# Fitting a nanobody to Aeromonas YfhG

A tryptophan stands out on one helix of the Aeromonas lipoprotein YfhG, our target. Leucines, glutamines and a tyrosine lie alongside it, with charged residues around the edges of the site.

Target sequence: MLCTSLLLGGCSLLGGVNTEPTPAMLAARQSDSLQALLLRMQYGNWLLGSRPQQRDQERQRLRGQSDLDNRLNLAMVNSHPDEPVARRKAALDTIEDLLPEASLDEQAYLRSWLSLSHAQLEASPATAEVRRLQARIRDLEAKIAKLTVIDDQINQRSQSGPSQPGT

Starting nanobody: QVQLVESGGGLVQPGGSLRLSCAASGFTFDKYIMTWVRQAPGKGPEWIATILFGDSKEYADSTKGRFTISRDNAKNTLYLQMTSLKPEDTALYYCARAILLSSDRLLLLYRGPGTQVTVSS

Co-folded model of the target and the binder:
């Protein structure tokens, strides 16, 4: 939500589009390494806001792709903090193995991705515990609501003076 | 060589509809963010809509609900379906392969020559 709304809501007004090429635009068009870095960064930004269904679709699109760019894309998808821990760990190993094949600029970004992802893995047991406790709270709240309905039904029979004694 | 070619513009009456197409070649189409931008005479460029990774879509407030961006990766084609057209929608419409630099900035690395849309009675 945040990056989707903020990313594009401001761009439409005046500051997001430039019709004259800047030196940075010209350099980007002439440098495959810079374009690869920019695309890698944008992929990572999209991935951090992605839903599980979007990641499943991307894994499907990437299936069977053997070039470096797609192998890095797949490993980044599988390293997302909401993926299973075993998948995340294997994905980070894959990024480490592929790292020397990337351009020096991409390596710098990927090292930052690895550092963040390892820090998130260290926090992952705590996050999983919070989710588990929240699920337990929701379950207990549902049980309390169910018991409240039963109490109300008993109370209604007592207050309305049912035709049978004590019902 | 990256190439983007727009088509489908023309003259239409207010309230009408048009479908713009943007044929892409020279790059792996489904790998990139694609966007529509328009420019009216004497005005700066105005962002219209962007299709992101995972087919996520974002729209400018001025066109939200009236315009729909889509892509067909098998045909390497980007689309803009426009409905309820108004005279203020008169502009040159072009597609672009873009990079998001920040939450509110697009860098247009490659763009087409555009297709003219004119809405008048």
């Amino acid at each position: 939500m945040l990056c989707t709304s903020l990313l594009l809501g401001g761009c439409s007004l005046l500051g997001g589009v430039n019709t004259e090429p800047t030196p940075a635009m010209l350099a980007a068009r002439q440098s495959d390494s810079l374009q690869a870095l920019l695309l890698r960064m944008q992929y990572g930004n999209w991935l951090l806001g992605s839903r599980p269904q979007q990641r499943d679709q991307e894994r499907q699109r990437l299936r069977g792709q053997s070039d470096l760019d797609n192998r890095l894309n797949l490993a980044m998808v599988n390293s997302h903090p909401d993926e299973p821990v075993a998948r995340r760990k294997a994905a980070l190993d894959t990024i480490e193995d592929l790292l020397p094949e990337a351009s020096l600029d991409e390596q710098a970004y990927l090292r930052s991705w690895l550092s963040l992802s390892h820090a998130q893995l260290e926090a992952s047991p705590a996050t999983a515990e919070v989710r588990r406790l929240q699920a337990r709270i929701r379950d207990l709240e549902a049980k309390i609501a169910k018991l409240t309905v039963i109490d109300d039904q008993i109370n209604q029979r007592s207050q309305s003076g049912p035709s049978q004694p004590g019902t | 060589q990256v190439q983007l070619v727009e088509s489908g513009g023309g003259l239409v009456q207010p309230g009408g509809s048009l479908r713009l197409s943007c044929a892409a070649s020279g790059f792996t189409f489904d790998k990139y963010i694609m966007t529509w931008v328009r420019q009216a005479p004497g005005k700066g460029p105005e962002w219209i809509a962007t299709i992101l990774f995972g087919d996520s879509k974002e729209y400018a407030d001025s066109t939200k609900g009236r315009f729909t961006i889509s892509r067909d990766n098998a045909k390497n084609t980007l689309y803009l379906q426009m409905t309820s057209l108004k005279p203020e929608d008169t502009a040159l419409y072009y597609c672009a392969r873009a990079i998001l630099l920040s939450s509110d900035r697009l860098l247009l690395l490659y763009r087409g020559p555009g297709t003219q849309v004119t809405v008048s009675s």

Every complex here is a computer model, and every binding outcome is predicted rather than measured. Numbering is sequential along each chain, not by antibody convention.

At the start, binder Phe53 in CDR2 rests against target Leu39, Gln42, Tyr43 and Trp46. In CDR1, binder Asp30 and Lys31 form salt bridges with target Arg61 and Asp69, while CDR3 reaches target Met25, Arg29 and Leu38. Each design is made from the running best, initially this nanobody, and compared with it.

## 1. Ser56Gln, Asp104Asn

Can you tell whether these mutations damage the interface?

Prediction: No, binding likely holds.

Binder Gln56 loses serine's hydrogen bond to target Gln54. As the pose shifts, binder residue 104 trades a backbone hydrogen bond with target Leu7 for contact with Ser12. Neither bond seems essential, and the running best stays.

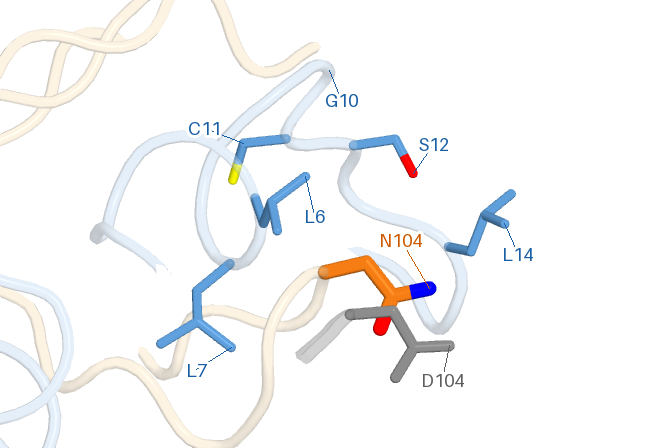
Asp104Asn is shown near target Leu7 and Ser12, with the old side chain gray, the new one orange and target residues blue. Throughout, dashed lines are the polar contacts of just the one model drawn; the text counts only contacts that most of the models share.

## 2. Phe53Leu, Leu100Gln, Leu108Tyr, Leu109Tyr

Does this variant hold the target more tightly?

Prediction: Seemingly not; its grip loosens.

The model cannot place it reliably, so its contacts are unknown. Removing the binder's ring beside target Tyr43 and Trp46 may cost packing, but any of the mutations could be responsible.

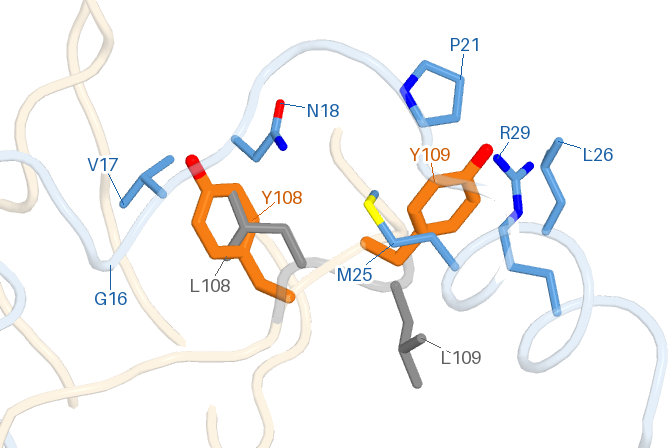
Leu108Tyr and Leu109Tyr are overlaid on the earlier pose near target Met25 and Arg29.

## 3. Ile33Gln, Thr50Leu, Phe53Tyr, Ile99Tyr

What are these mutations likely to do to binding?

Prediction: Likely nothing.

Binder Tyr53 keeps a ring against target Tyr43 and Trp46 but leaves Leu39 and Gln42, which binder Tyr99 now covers. Binder Gln33 adds a hydrogen bond to target Gln42, while some framework contacts disappear. Gains and losses may cancel, and nothing is carried forward.

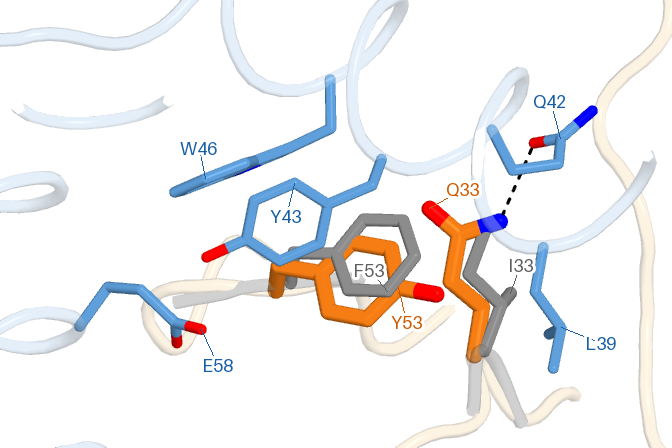
Phe53Tyr and Ile33Gln appear near target Gln42 and Trp46, with the old binder overlaid on the new pose.

## 4. Glu58Tyr, Asp104Glu

Would the nanobody bind better or worse after these mutations?

Prediction: Neither, it should be similar.

Binder position 58 has no lasting contact before or after. Binder Glu104 keeps its charge and meets target Leu13, giving up the backbone bond to Leu7. The starting design remains the running best.

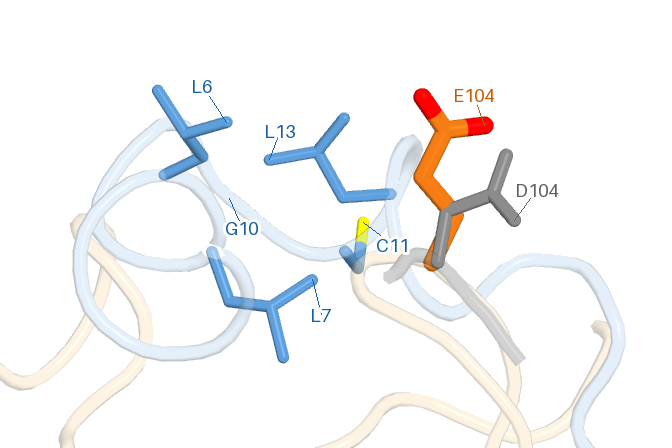
Asp104Glu is shown with target Leu7 and Leu13.

## 5. Gly54Pro, Ser103Glu, Asp104Pro, Leu107Ala

Does this combination damage the interface?

Prediction: Yes, binding likely suffers.

No dependable pose emerges. Alanine shortens the binder side chain that lay against target Met25, and the prolines restrict the backbones of CDR2 and CDR3. Either effect could contribute.

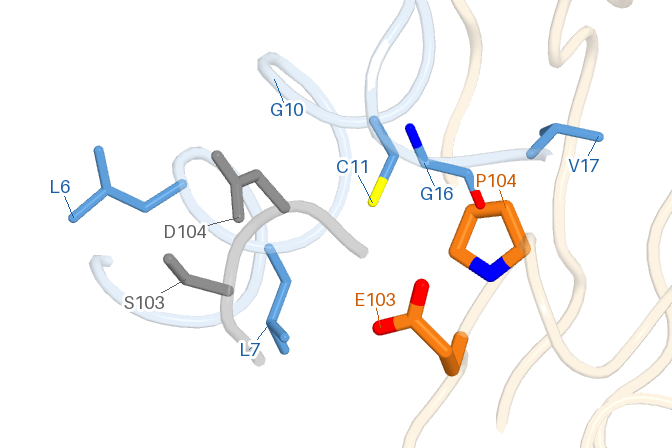
Asp104Pro and Ser103Glu are placed on the earlier pose near target Leu7 and Cys11.

## 6. Asp30Glu, Glu58Tyr

Does this pair tighten the nanobody's hold?

Prediction: Seemingly not; its grip stays similar.

Binder Glu30 preserves the salt bridge to target Arg61, suggesting that either acid can reach it. Binder Tyr58 only grazes target Thr4. Neither mutation is kept.

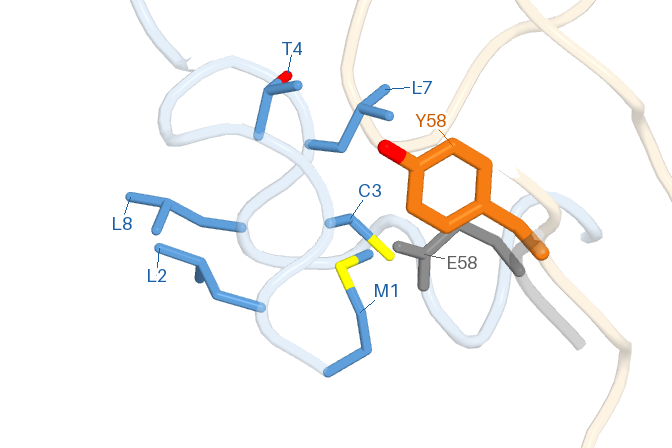
Glu58Tyr is shown with target Thr4, Leu7 and Leu8.

## 7. Lys31Arg, Ser56Thr, Leu100Ile, Leu107Phe

What is this set likely to do to binding?

Prediction: Likely enhance it.

Binder Arg31 keeps the salt bridge to target Asp69 and now also packs against it. Binder Thr56 still bonds to target Gln54, and binder Phe107 offers target Met25 a ring, a good partner for methionine. In the shifted pose, CDR3 gains contacts with target Leu8, Asn18 and Thr19.

Similar chemistry with extra packing may explain the gain, though no single mutation can be credited. This becomes the running best.

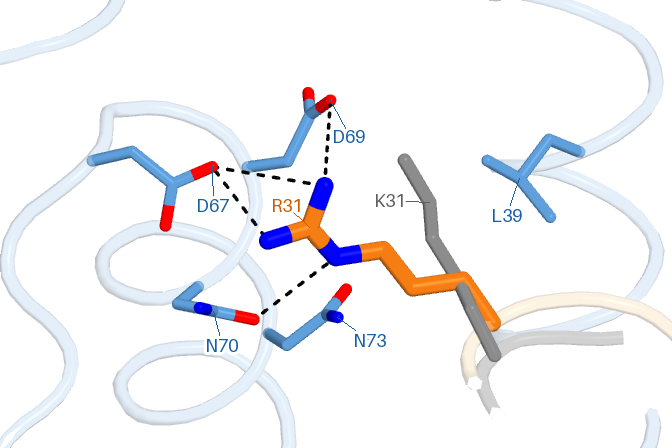
Lys31Arg is shown with target Leu39, Asp67 and Asp69.

## 8. Asp30Ser, Ile99Leu, Arg105Ser, Leu106Val

Would binding be better or worse with these mutations?

Prediction: Better.

Binder Leu99 lies against target Leu38 and Leu39, a hydrophobic match, where isoleucine met Leu38 and Gln42. Binder residue 105 moves from target Gly16 to Asn18, and binder Val106 retains backbone bonds to both. Binder Ser30 gives up the salt bridge to target Arg61, while binder Arg31 gains one with target Glu106.

The pose shifts too, so the cause is hard to isolate. All four mutations are carried forward.

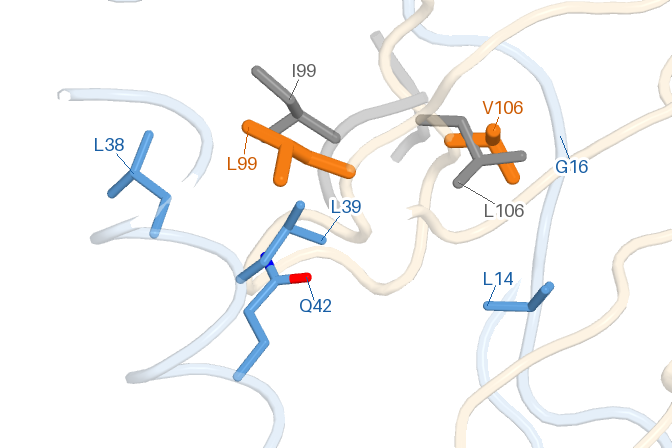
Leu106Val and Ile99Leu appear near target Gly16, Leu38 and Leu39, with the old binder overlaid on the new pose.

## 9. Phe53Ile, Phe107Gln

Can you tell whether this pair harms the interface?

Prediction: Yes, binding likely suffers badly.

The binder loses one ring from target Gln42, Tyr43 and Trp46, and another from target Pro21, Met25 and Arg29. Smaller or polar replacements probably cover these surfaces poorly, although there is no trustworthy pose to check.

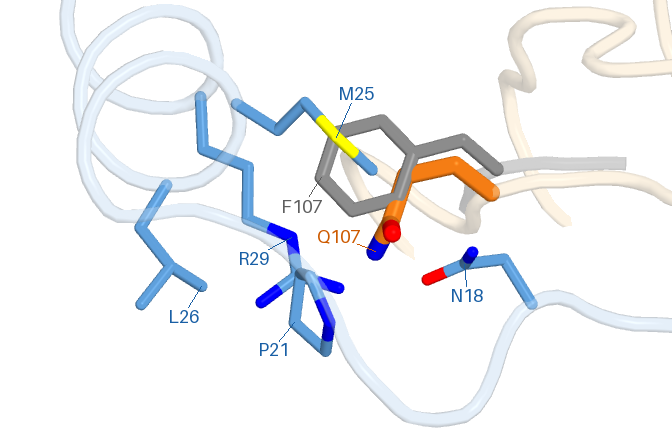
Phe107Gln is overlaid on the earlier pose near target Pro21, Met25 and Arg29.

## 10. Ser105Thr

Does the Ser105Thr variant hold on more tightly?

Prediction: Seemingly not; its grip loosens greatly.

Binder Ser105 sits against target Asn18, whereas threonine merely brushes Gly16. The pose shifts, and binder Ile33 and Leu99 both lose target Leu39. Since the larger arginine fitted here earlier, branching next to the backbone may matter more than size.

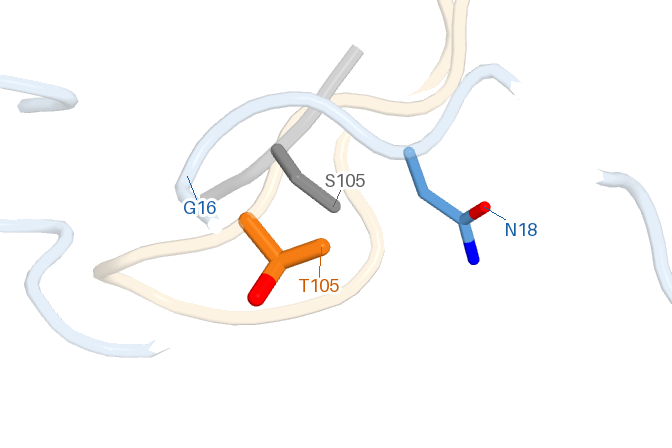
Ser105Thr is shown with target Gly16 and Asn18.

## 11. Tyr59Phe, Ser105Phe, Leu109Lys, Tyr110Glu

How are these mutations likely to affect binding?

Prediction: They likely diminish it sharply.

Binder Leu109, which rested on target Gln35, becomes charged, as does its neighbor. A bulky ring also replaces the binder's serine beside target Asn18. Either charge or crowding could hurt, but the pose is too uncertain to tell.

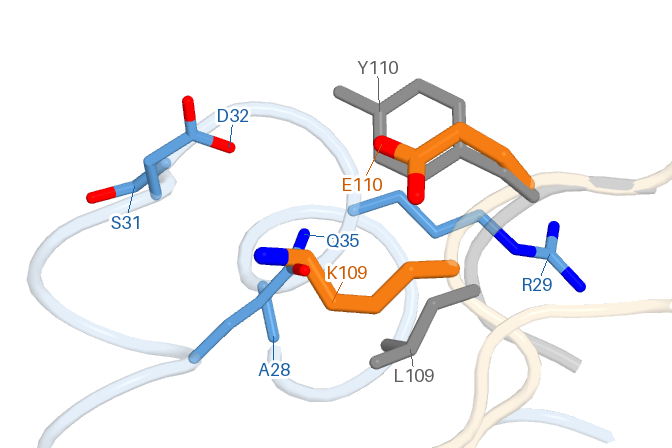
Leu109Lys and Tyr110Glu are placed on the earlier pose near target Arg29 and Gln35.

## 12. Phe29Leu

Would the nanobody bind better or worse after Phe29Leu?

Prediction: Better.

Neither side chain makes steady contact with the target, so the effect is presumably indirect, perhaps through how CDR1 settles. Binder Arg31 switches its salt bridge from target Glu106 to Asp67. Binder Phe53 regains a backbone hydrogen bond with target Trp46, to which binder Thr56 now also bonds. Phe29Leu joins the running best.

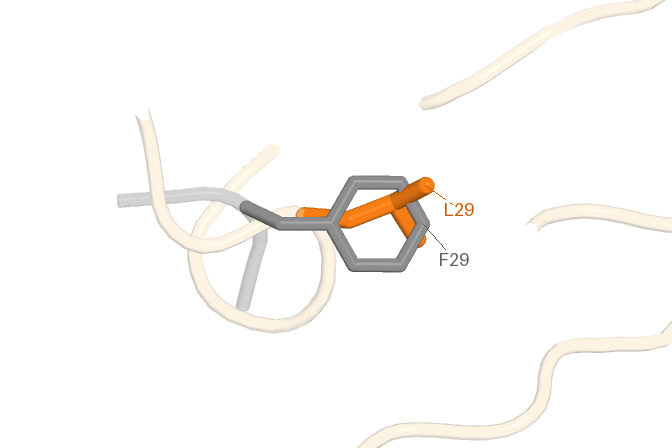
Phe29Leu is shown with the old binder overlaid on the new pose and no target residue close enough to draw.

## 13. Tyr32Asn, Phe53Leu, Leu108Arg, Leu109Asp

Do these mutations damage the interface?

Prediction: Yes, binding likely suffers severely.

Both binder rings lay against target Leu39, and the two leucines met target Val17 and Gln35. Smaller or charged replacements plausibly strip away this packing, though the model settles on no clear arrangement.

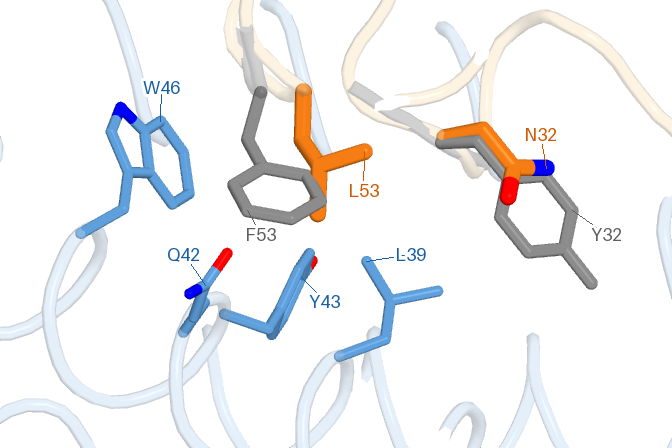
Phe53Leu and Tyr32Asn are overlaid on the earlier pose near target Leu39, Tyr43 and Trp46.

## 14. Ser105Thr, Phe107Ile

Does this variant grip the target more firmly?

Prediction: Seemingly not; its hold weakens.

Binder Thr105 again loses target Asn18. Binder Ile107 keeps target Met25 and Arg29 but misses Pro21, and binder Arg97 loses its hydrogen bond to target Gln35. Ser105Thr was harmful alone, so the isoleucine need not be to blame.

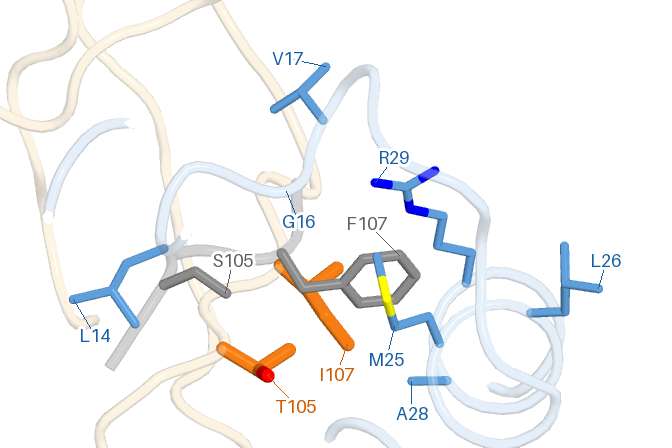
Phe107Ile and Ser105Thr are shown with target Gly16, Met25 and Arg29.

## 15. Leu101Tyr, Leu108Val

What is this pair likely to do to binding?

Prediction: Likely enhance it.

Binder residue 101 leaves target Asn18 and Met25. Binder Tyr101 and Leu99 now make backbone hydrogen bonds with target Gln42, replacing the one from binder Ile100. Binder Val108 loses leucine's contacts with target Val17 and Arg29.

Glutamine's amide can both donate and accept hydrogen bonds, so CDR3 may sit better around it. Both mutations are kept.

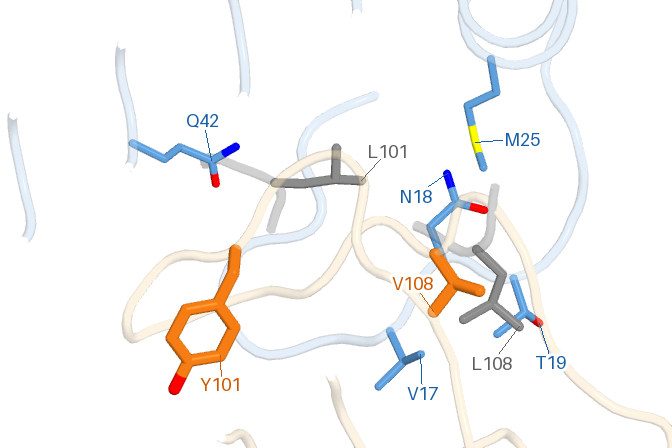
Leu108Val and Leu101Tyr are shown with target Val17, Met25 and Gln42.

## 16. Arg31Gln, Gly54Thr, Ile100His, Tyr110Glu

Would this design bind better or worse?

Prediction: Much worse, apparently.

Neutral glutamine cannot replace binder Arg31's salt bridge to target Asp67. The other three positions had only glancing contacts but could influence loop shape. Without a reliable pose, the lost charge is only one candidate.

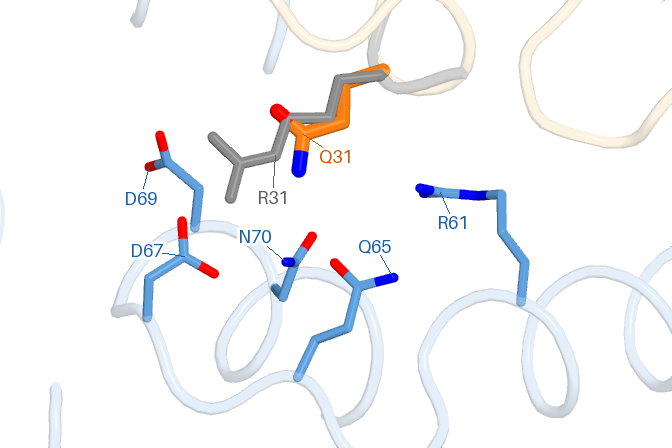
Arg31Gln is placed on the earlier pose near target Asp67 and Asp69.

## 17. Ser30Glu, Gly54Pro, Val106Ile, Phe107Ser

Can you tell whether this set damages the interface?

Prediction: Yes, binding likely suffers greatly.

The model finds no convincing placement. Serine removes the binder's hydrophobic cover for target Met25, and proline may distort the turn beside binder Phe53. Glutamate at binder position 30 was tolerated earlier, making it a weaker suspect.

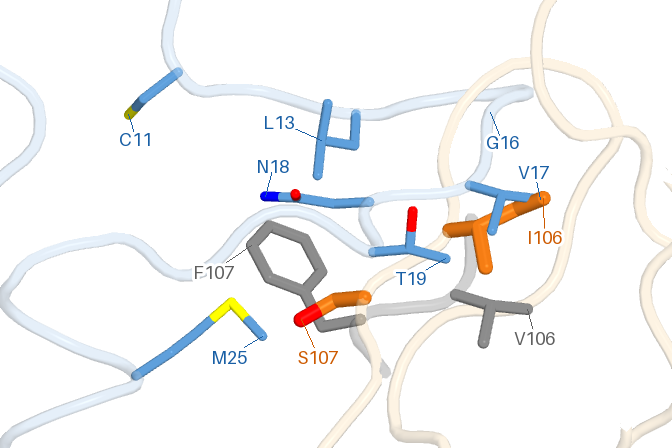
Phe107Ser and Val106Ile are overlaid on the earlier pose near target Asn18 and Met25.

## 18. Thr56Ser, Leu99Ile, Phe107Leu, Val108Leu

Does this variant hold on more tightly?

Prediction: Seemingly not; its grip loosens drastically.

Each mutation restores a starting residue. Binder Ser56 loses the hydrogen bonds to target Trp46 and Gln54. Binder Ile99 leaves target Leu38 and Gln42 for Met25, and binder Ile33 and Tyr101 also lose target Gln42.

Binder Leu107 still reaches target Met25, and binder Leu108 recovers target Val17 and Arg29, but these contacts apparently cannot offset the losses on the central helix.

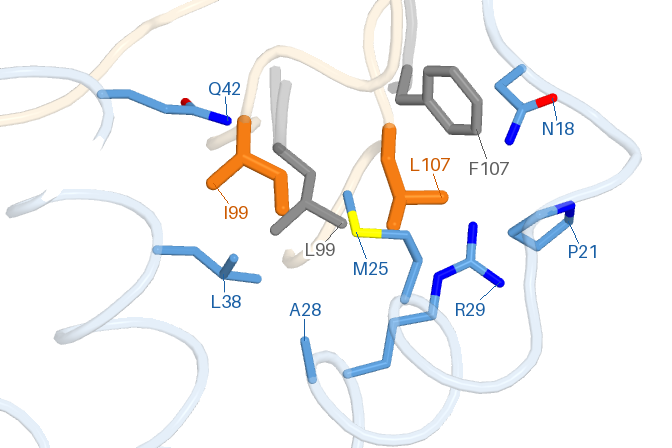
Phe107Leu and Leu99Ile are shown with target Met25, Leu38 and Gln42.

## What this target wants

Design 15 is the overall best, with a confidently modeled interface and far better predicted binding than the start. It combines the mutations of designs 7, 8, 12 and 15.

Final nanobody: QVQLVESGGGLVQPGGSLRLSCAASGFTLSRYIMTWVRQAPGKGPEWIATILFGDTKEYADSTKGRFTISRDNAKNTLYLQMTSLKPEDTALYYCARALIYSSDSVFVLYRGPGTQVTVSS

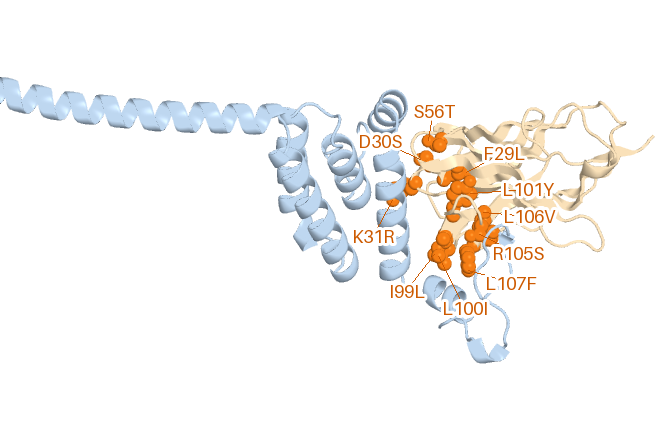
The final complex shows the target in pale blue and the binder in pale orange, with side chains that differ from the start as orange spheres.

The predictions favor covering the target helix from Leu38 to Trp46. An aromatic ring at binder position 53 meets target Tyr43 and Trp46, while binder Tyr32, Ile33 and Leu99 pack against target Leu39, Gln42 and Leu38, respectively. Hydrogen bonds complete the patch, linking binder Thr56 to target Trp46 and Gln54, and the CDR3 backbone to target Gln42.

At the edges, they favor a positive charge at binder position 31 facing target Asp67 or Asp69, a large hydrophobic residue at binder 107 over target Met25, and leucine at binder 109 against target Arg29 and Gln35. Target Arg61 seems not to need an acidic partner, since binder Ser30 hydrogen-bonds to it. Binder Leu29 appears to help without steady contact.

The clearest mutation to avoid is Ser105Thr. Losing the ring at binder 53, small or polar residues at 107, charges at 109 or 110, and replacing binder Gly54 all accompany weaker predicted binding too, but only in combinations, so those warnings are less certain.